A nanobody against a Sporolactobacillus PqqD family protein

An asparagine stood out in the site on this PqqD family protein from Sporolactobacillus: it was the only loop residue in a surface otherwise built from strands and helices. Nothing was measured experimentally; all structures and binding effects were computational predictions.

Target sequence: METYYIRKKDRDTVEVEDEDSLMIIDTDVSTVTRLNGTGSQCWALLKERQSSESLARSLLTEQKQVTGDNELSRLSSDIQIFLDEMVHCGLIENEG

Starting nanobody: QVQLQESGGGSVQAGGSLTLSCAASGYFFPPVAMGWFRQAPGKENEGVAAINTLSGTTTYADSVKGRFTISRDNAKDTVYLRMNSLKPEDTAIYYCASSIQDTSSFDDFRYWGQGTQVTVSS

Here is the predicted structure of the unmutated complex.
Amino acid sequence: METYYIRKKDRDTVEVEDEDSLMIIDTDVSTVTRLNGTGSQCWALLKERQSSESLARSLLTEQKQVTGDNELSRLSSDIQIFLDEMVHCGLIENEG
Amino acid sequence: QVQLQESGGGSVQAGGSLTLSCAASGYFFPPVAMGWFRQAPGKENEGVAAINTLSGTTTYADSVKGRFTISRDNAKDTVYLRMNSLKPEDTAIYYCASSIQDTSSFDDFRYWGQGTQVTVSS
């Protein structure tokens, strides 16, 4: 079963860019989540519903890298861990 | 997805000094807070020192205040624990830990290193 995620719409967040990272300040719970460049790319894409595979494909296309099954599968697995952490942080939710 | 690598442990006589290092790497998340924890044989894990990598705010356990100093190099995502005036009761496995969110305590550190042994002989 393919699981999809999207930014929570009811969160009051402020984004602050620093040189090579993005800080997401959740003013509802007074937390700061920091993302590097790859994480911030995923965060931008999560304005629309995404899965670990769709994010992986988007990142590889943006980086203009040759896509192999092993590279896609490994990146998808890493992105799934990222998605799980973002759910734990309360910044995204399962959309079903 | 954050990986932590400790170094700098070893053996030293009481009154001596050691500096521990912990390098963090993350594909999506740089750490927001990093810290050091320790576990002596037969004792519970305890927080030793923590630093918020964004604000630089530090926190220390009472047992190490004035003897230990945590510092950071944000360009390398590395923290250091300078341990001075070491005592035999400081003998423990020291673990580096990190969080991707700001934390006001030694709770909610989710990523952990494998540990480095510090032994202080009398």

Numbering ran sequentially along each chain, without an antibody scheme. In the starting model, the binder's CDR1 loop hydrogen-bonded through its backbone to that asparagine, Asn36. Binder Phe28 lay against target Thr38, Gly39, Asp78, Ile79 and Phe82, and binder Phe29 against target Thr33, Leu35, Phe82, Glu85 and Met86. CDR3 reached the target strand at Val32 and the helix carrying Glu85, His88 and Cys89. This design was the first running best, and substitutions were carried forward only when a mutant improved on the running best.

The Arg110Gly form of the binder was predicted to grip the target less tightly. In CDR3, Arg110 had formed a salt bridge with target Glu85 and had both touched and hydrogen-bonded to target His88. The mutant could not be placed reliably, but glycine has no side chain to make those contacts, a plausible reason for the loss.

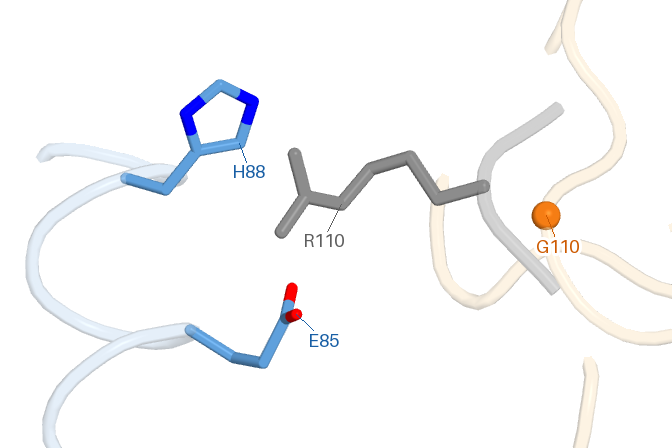
Arg110Gly near target Glu85 and His88, with the old side chain in gray, the new residue in orange and target residues in blue. In every panel, a dashed line is a polar contact in that particular model; a bond that most other predictions lack is treated as absent in the text.

Arg110Tyr was a probable impairment in the predictions. Its modelled position was too uncertain to assign contacts. Tyrosine offers bulk and a hydrogen-bonding group but no positive charge, so this result and the glycine result together suggested that charge mattered opposite target Glu85.

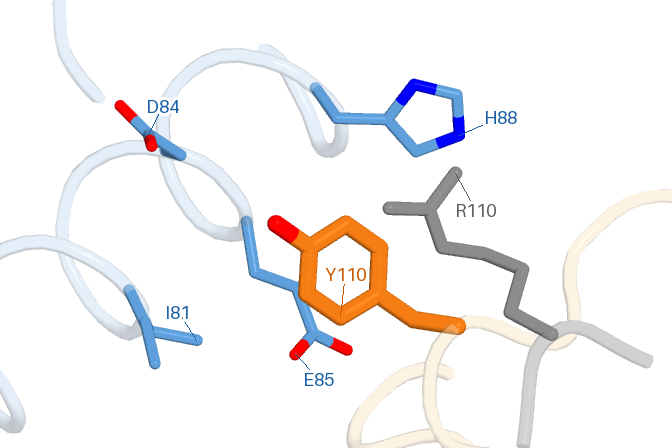
Arg110Tyr with target Ile81, Asp84, Glu85 and His88.

The takeaway for Tyr27Gln was that predicted binding held about steady. This CDR1 residue kept its backbone hydrogen bond to target Asn36 and exchanged contact with target Leu75 for contact with Asp78. The trade appeared roughly even, and Tyr27 stayed.

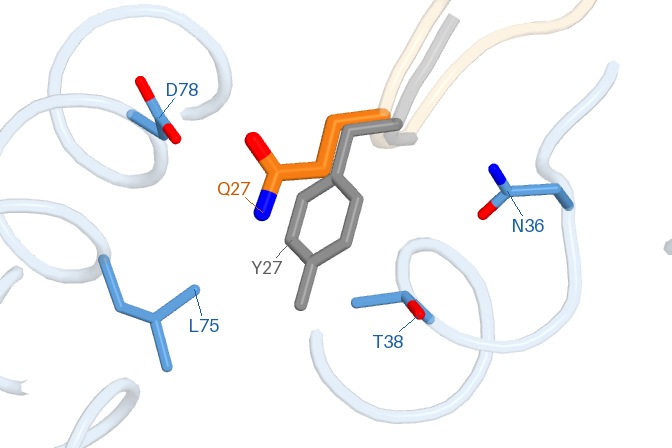
Tyr27Gln with target Asn36, Thr38, Leu75 and Asp78.

Benchmarked against the running best, Val32Phe+Asp102Gln ranked about equally for predicted binding. Binder Val32 in CDR1 had rested against target Arg34, while Asp102 in CDR3 had paired backbone to backbone with target Val32. No dependable arrangement emerged for the mutant, so contacts could not explain the tie.

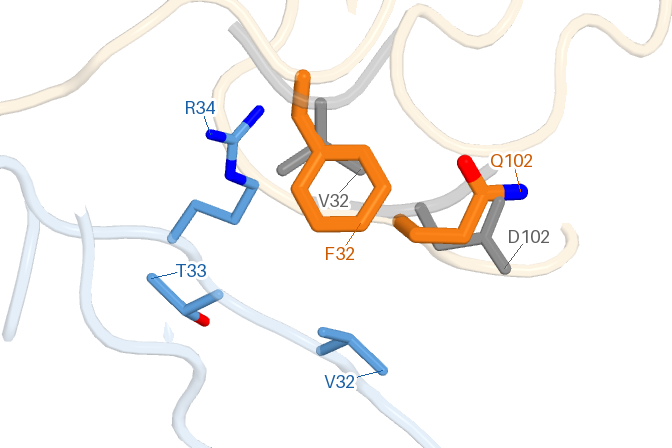
Binder Val32Phe+Asp102Gln with target Val32, Thr33 and Arg34.

The Leu54Ile form was expected to hold the target about as tightly. In CDR2, leucine had touched target Met23 and Arg34, whereas isoleucine reached only Met23. Elsewhere, binder Gln1 gained contact with target Ile81. Moving the branch point of this hydrophobic side chain seemed to matter little.

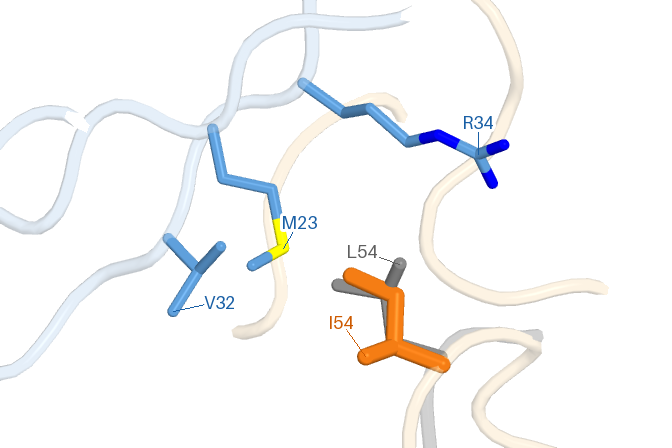
Leu54Ile with target Met23, Val32 and Arg34.

Tyr27Arg was computed to be a probable wash. The binder's tyrosine had leaned on target Leu75 and bonded through its backbone to Asn36. Arginine could in principle pair with nearby target Asp78, but the model was too uncertain to show whether it did.

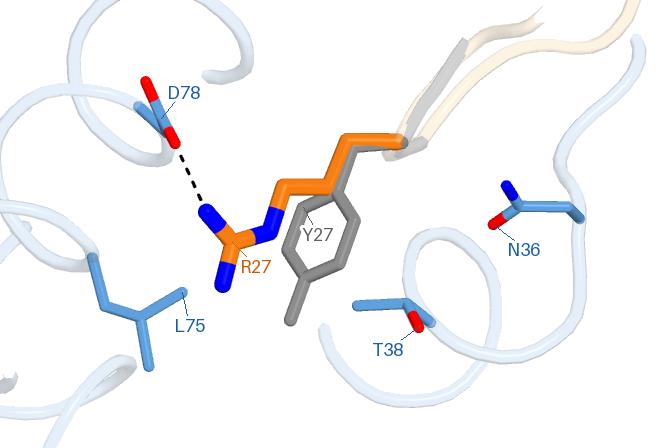
Tyr27Arg with target Asn36, Thr38, Leu75 and Asp78.

For Pro30Met, the takeaway was that predicted binding improved greatly, and this mutant became the running best. The CDR1 proline had sat against target Arg34, Leu35 and Asn36. Methionine still touched Arg34 and Asn36 and added a backbone-to-backbone hydrogen bond with Arg34. Proline lacks the amide hydrogen that other residues can donate, so the gain probably came from letting the main chain pair with the target strand. Binder Tyr27 also exchanged its backbone bond to target Asn36 for a hydrogen bond to Asp78, and binder Gln101 gained one to the backbone of target Cys89.

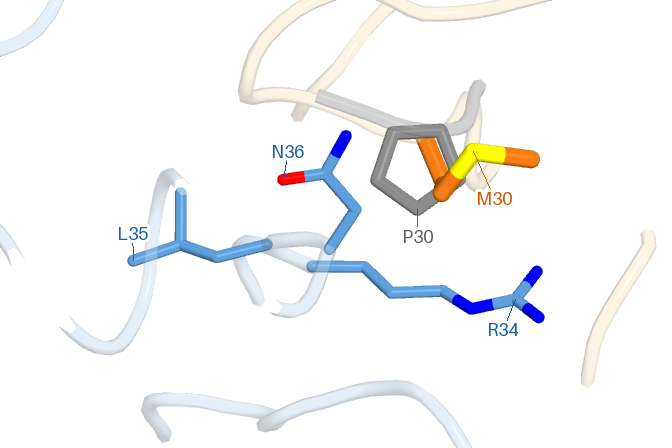
Pro30Met with target Arg34, Leu35 and Asn36.

Against the new running best, Gly26Arg+Tyr111Ile ranked lower for predicted binding. Binder position 26 in CDR1 went from grazing target Asn36 to making a backbone hydrogen bond with it. In CDR3, isoleucine touched target Glu85 but could not replace the tyrosine's hydrogen bond. Binder Tyr27 also lost its bond to target Asp78. These polar losses may have outweighed the gain, though neither substitution was tested alone.

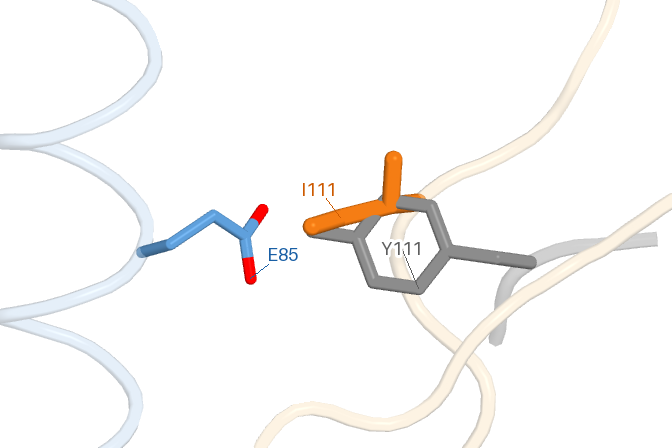
Tyr111Ile with target Glu85.

The Phe29Ile+Met30Trp form was predicted to grip about as tightly as the running best. Binder Ile29 lost target Thr33 but still met Leu35, Phe82, Glu85 and Met86, and Trp30 preserved the backbone pairing with target Arg34. Hydrogen bonds from binder Tyr27 to target Asp78 and from binder Asp102 to target Val32 disappeared, while Tyr27 regained Asn36. A smaller hydrophobic residue at 29 seemed adequate, at least beside tryptophan.

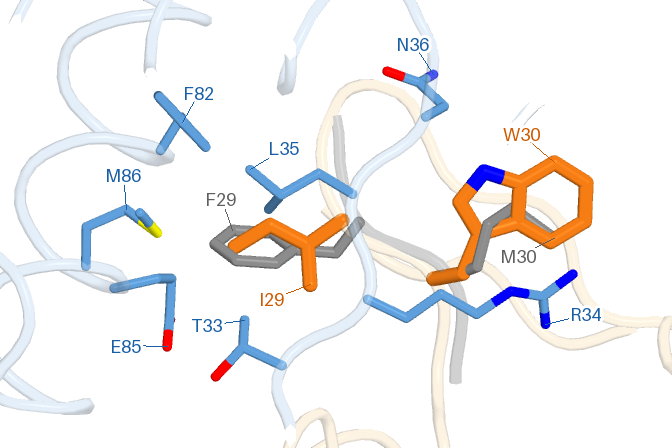
Phe29Ile+Met30Trp with target Thr33, Arg34, Leu35, Asn36, Phe82, Glu85 and Met86.

Pro31Ile came out of the calculations as a probable impairment, and a large one. This CDR1 proline had only brushed target Arg34, and the mutant had no trustworthy placement, so direct contacts did not explain the drop. The ring, which restricts backbone rotation, may have held the loop in shape.

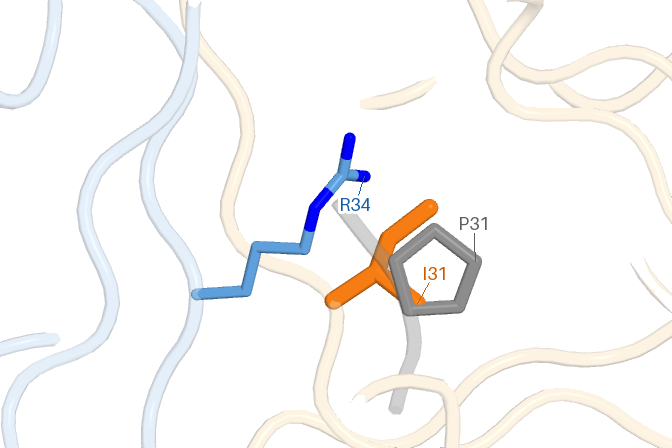
Pro31Ile with target Arg34.

The takeaway for Pro31Leu+Ile100Ala was that predicted binding deteriorated sharply. Ile100 in CDR3 had lain against target Glu85 and Cys89, and the mutant's contacts could not be resolved. Shortening that side chain may have contributed, but replacing binder Pro31 alone had already been very costly.

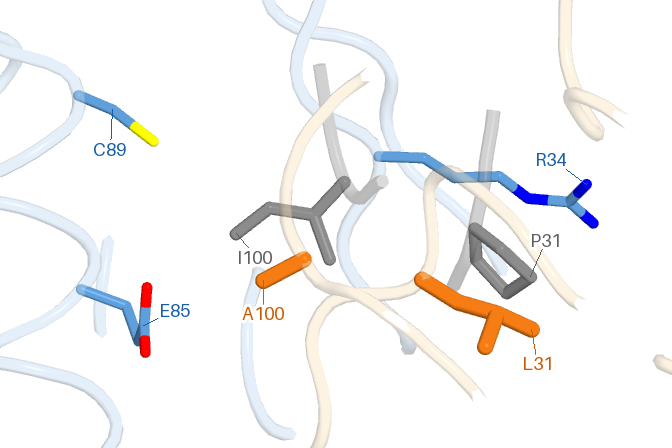
Pro31Leu+Ile100Ala with target Arg34, Glu85 and Cys89.

Compared with the running best, Met30His ranked about level for predicted binding. Histidine kept the backbone pairing with target Arg34 and the contacts with Arg34 and Asn36, while binder Tyr27 switched its hydrogen bonding from target Asp78 back to Asn36. A tie between such different side chains supported a main-chain role for position 30.

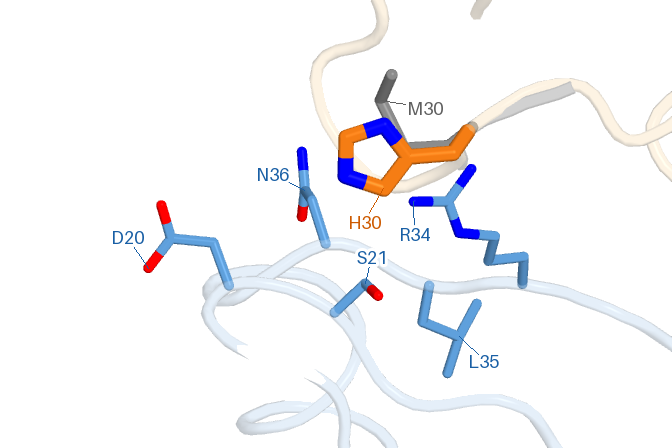
Met30His with target Asp20, Ser21, Arg34, Leu35 and Asn36.

The Leu54Phe form was modelled as gripping about as tightly. The larger CDR2 side chain added target Met23 to its contact with Arg34, and binder Val32 gained target Val32 and Thr33. Binder Tyr111, however, lost its hydrogen bond to target Glu85. The changes may have cancelled, or each may have been minor.

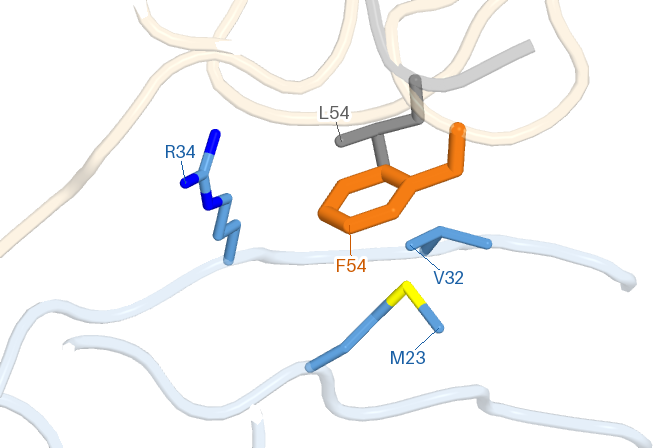
Leu54Phe with target Met23, Val32 and Arg34.

Val32Pro in the binder was a probable setback for predicted binding. Valine had rested on target Arg34, whereas proline made no lasting contact. Binder Tyr27 again traded target Asp78 for Asn36, but that shift had also accompanied ties. The lost Arg34 contact or a newly constrained CDR1 backbone was the likelier cause.

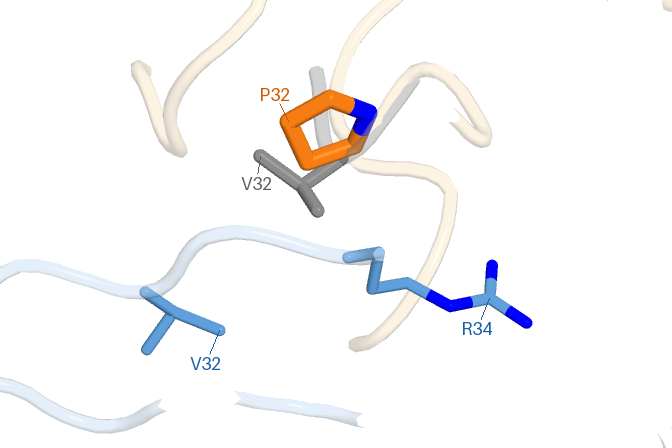
Binder Val32Pro with target Val32 and Arg34.

For Met30Tyr+Leu54Val, predicted binding held roughly steady. Binder Tyr30 retained the backbone pairing with target Arg34, added contacts with Ser21 and Leu35, and hydrogen-bonded to the backbone of Asp20. Binder Val54 touched target Met23 as well as Arg34. The extra contacts brought no clear benefit, so Met30 and Leu54 stayed.

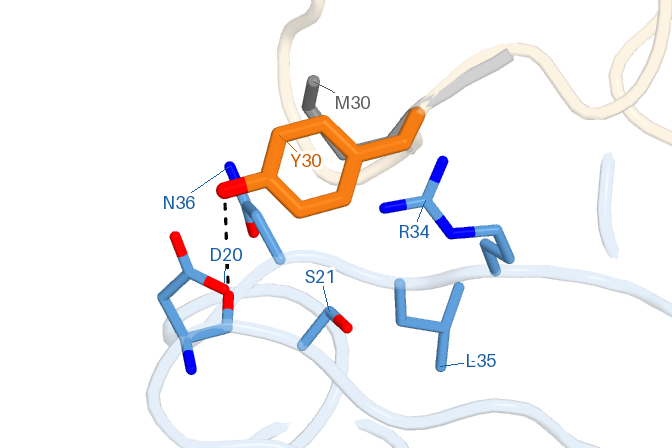
Met30Tyr with target Asp20, Ser21, Arg34, Leu35 and Asn36.

Tyr27Gln, now made alongside Met30, ranked higher for predicted binding than the running best and was carried forward. Tyrosine had touched and hydrogen-bonded to target Asp78. Glutamine did both and also restored the backbone bond to target Asn36. Its slimmer, flexible side chain apparently let the loop satisfy both partners at once. The same substitution had been neutral with Pro30, so its value depended on the surrounding loop.

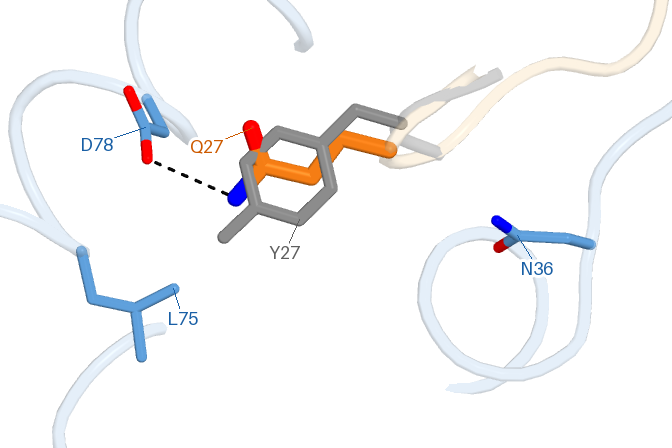
Tyr27Gln with target Asn36, Leu75 and Asp78.

The Gln101Arg+Asp102Pro form was predicted to grip more tightly and became the running best. In CDR3, Gln101 had hydrogen-bonded to target Thr31, Thr33 and the Cys89 backbone, while arginine bonded to His88 instead. Binder Pro102 stayed against target Val32 but gave up the backbone pairing, and binder Pro31 gained a backbone bond to target Arg34. Contacts alone did not readily explain the improvement. A stiffer loop or a more positive charge facing this acidic target may have helped, but the substitutions were not separated.

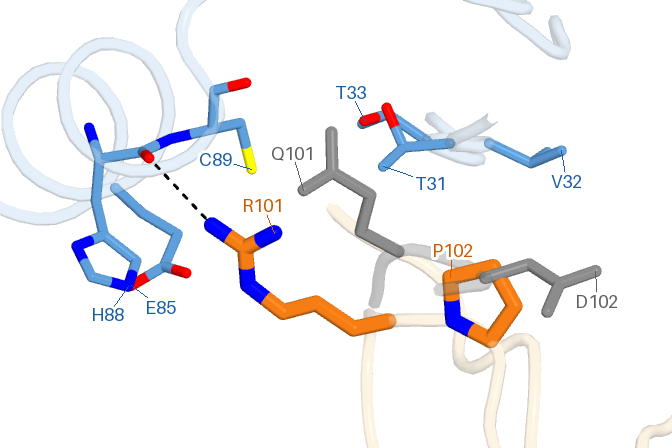
Gln101Arg+Asp102Pro with target Thr31, Val32, Thr33, Glu85, His88 and Cys89.

Gln27Ile+Arg101Tyr was computed to be a probable severe impairment and was dropped. Binder Ile27 kept the backbone bond to target Asn36 and still touched Asp78, but its nonpolar side chain could not hydrogen-bond to the carboxylate. Binder Tyr101 lay against target His88 and Cys89 and bonded to Glu85 in place of His88. Losing the Asp78 bond, the positive charge or both could have caused the fall.

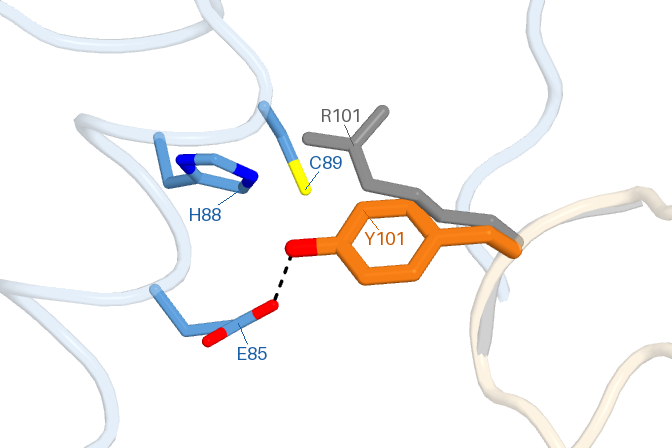
Arg101Tyr with target Glu85, His88 and Cys89.

The best design overall was Tyr27Gln+Pro30Met+Gln101Arg+Asp102Pro. It ranked far above the start for predicted binding, and its interface was modelled with moderate confidence. Its framework also took part, with binder Gln1 meeting target Asp78 and Ile81, and binder Asp77 forming a salt bridge with target Arg34.

Final nanobody: QVQLQESGGGSVQAGGSLTLSCAASGQFFMPVAMGWFRQAPGKENEGVAAINTLSGTTTYADSVKGRFTISRDNAKDTVYLRMNSLKPEDTAIYYCASSIRPTSSFDDFRYWGQGTQVTVSS

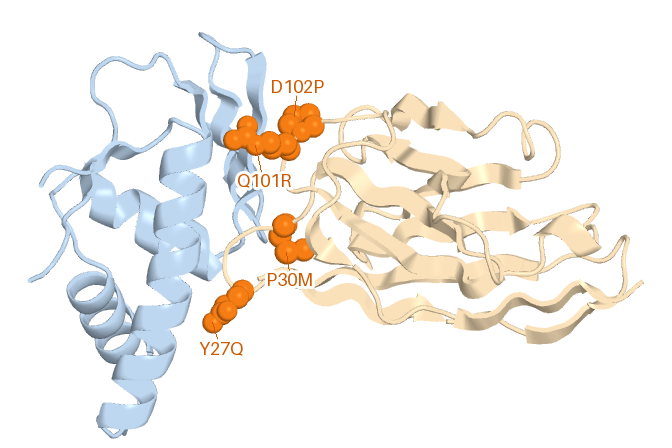
The final complex, with the target in pale blue, the binder in pale orange and side chains that differ from the start as orange spheres.

The predictions favored a binder whose CDR1 backbone paired with target Arg34 and Asn36, with hydrophobic side chains at binder positions 28 and 29 covering the patch around target Phe82, although Phe28 itself was never varied. Position 30 appeared to need a free backbone amide more than a particular side chain: histidine matched methionine, as did tryptophan and tyrosine within double mutants. With Met30 present, glutamine was preferred at 27, facing target Asp78. Pro31 and Val32 were worth retaining in the binder, while position 54 accepted several hydrophobic residues.

In CDR3, the predictions favored Arg110 opposite target Glu85, and Arg101 together with Pro102 beside target His88 and Val32. They argued against proline at binder positions 30 or 32, replacing Pro31 with a branched hydrophobic residue, and removing the charge at 110. Less certainly, since the evidence came from double mutants, they also disfavored nonpolar replacements for the binder's hydrogen-bonding side chains facing target Asp78 and Glu85.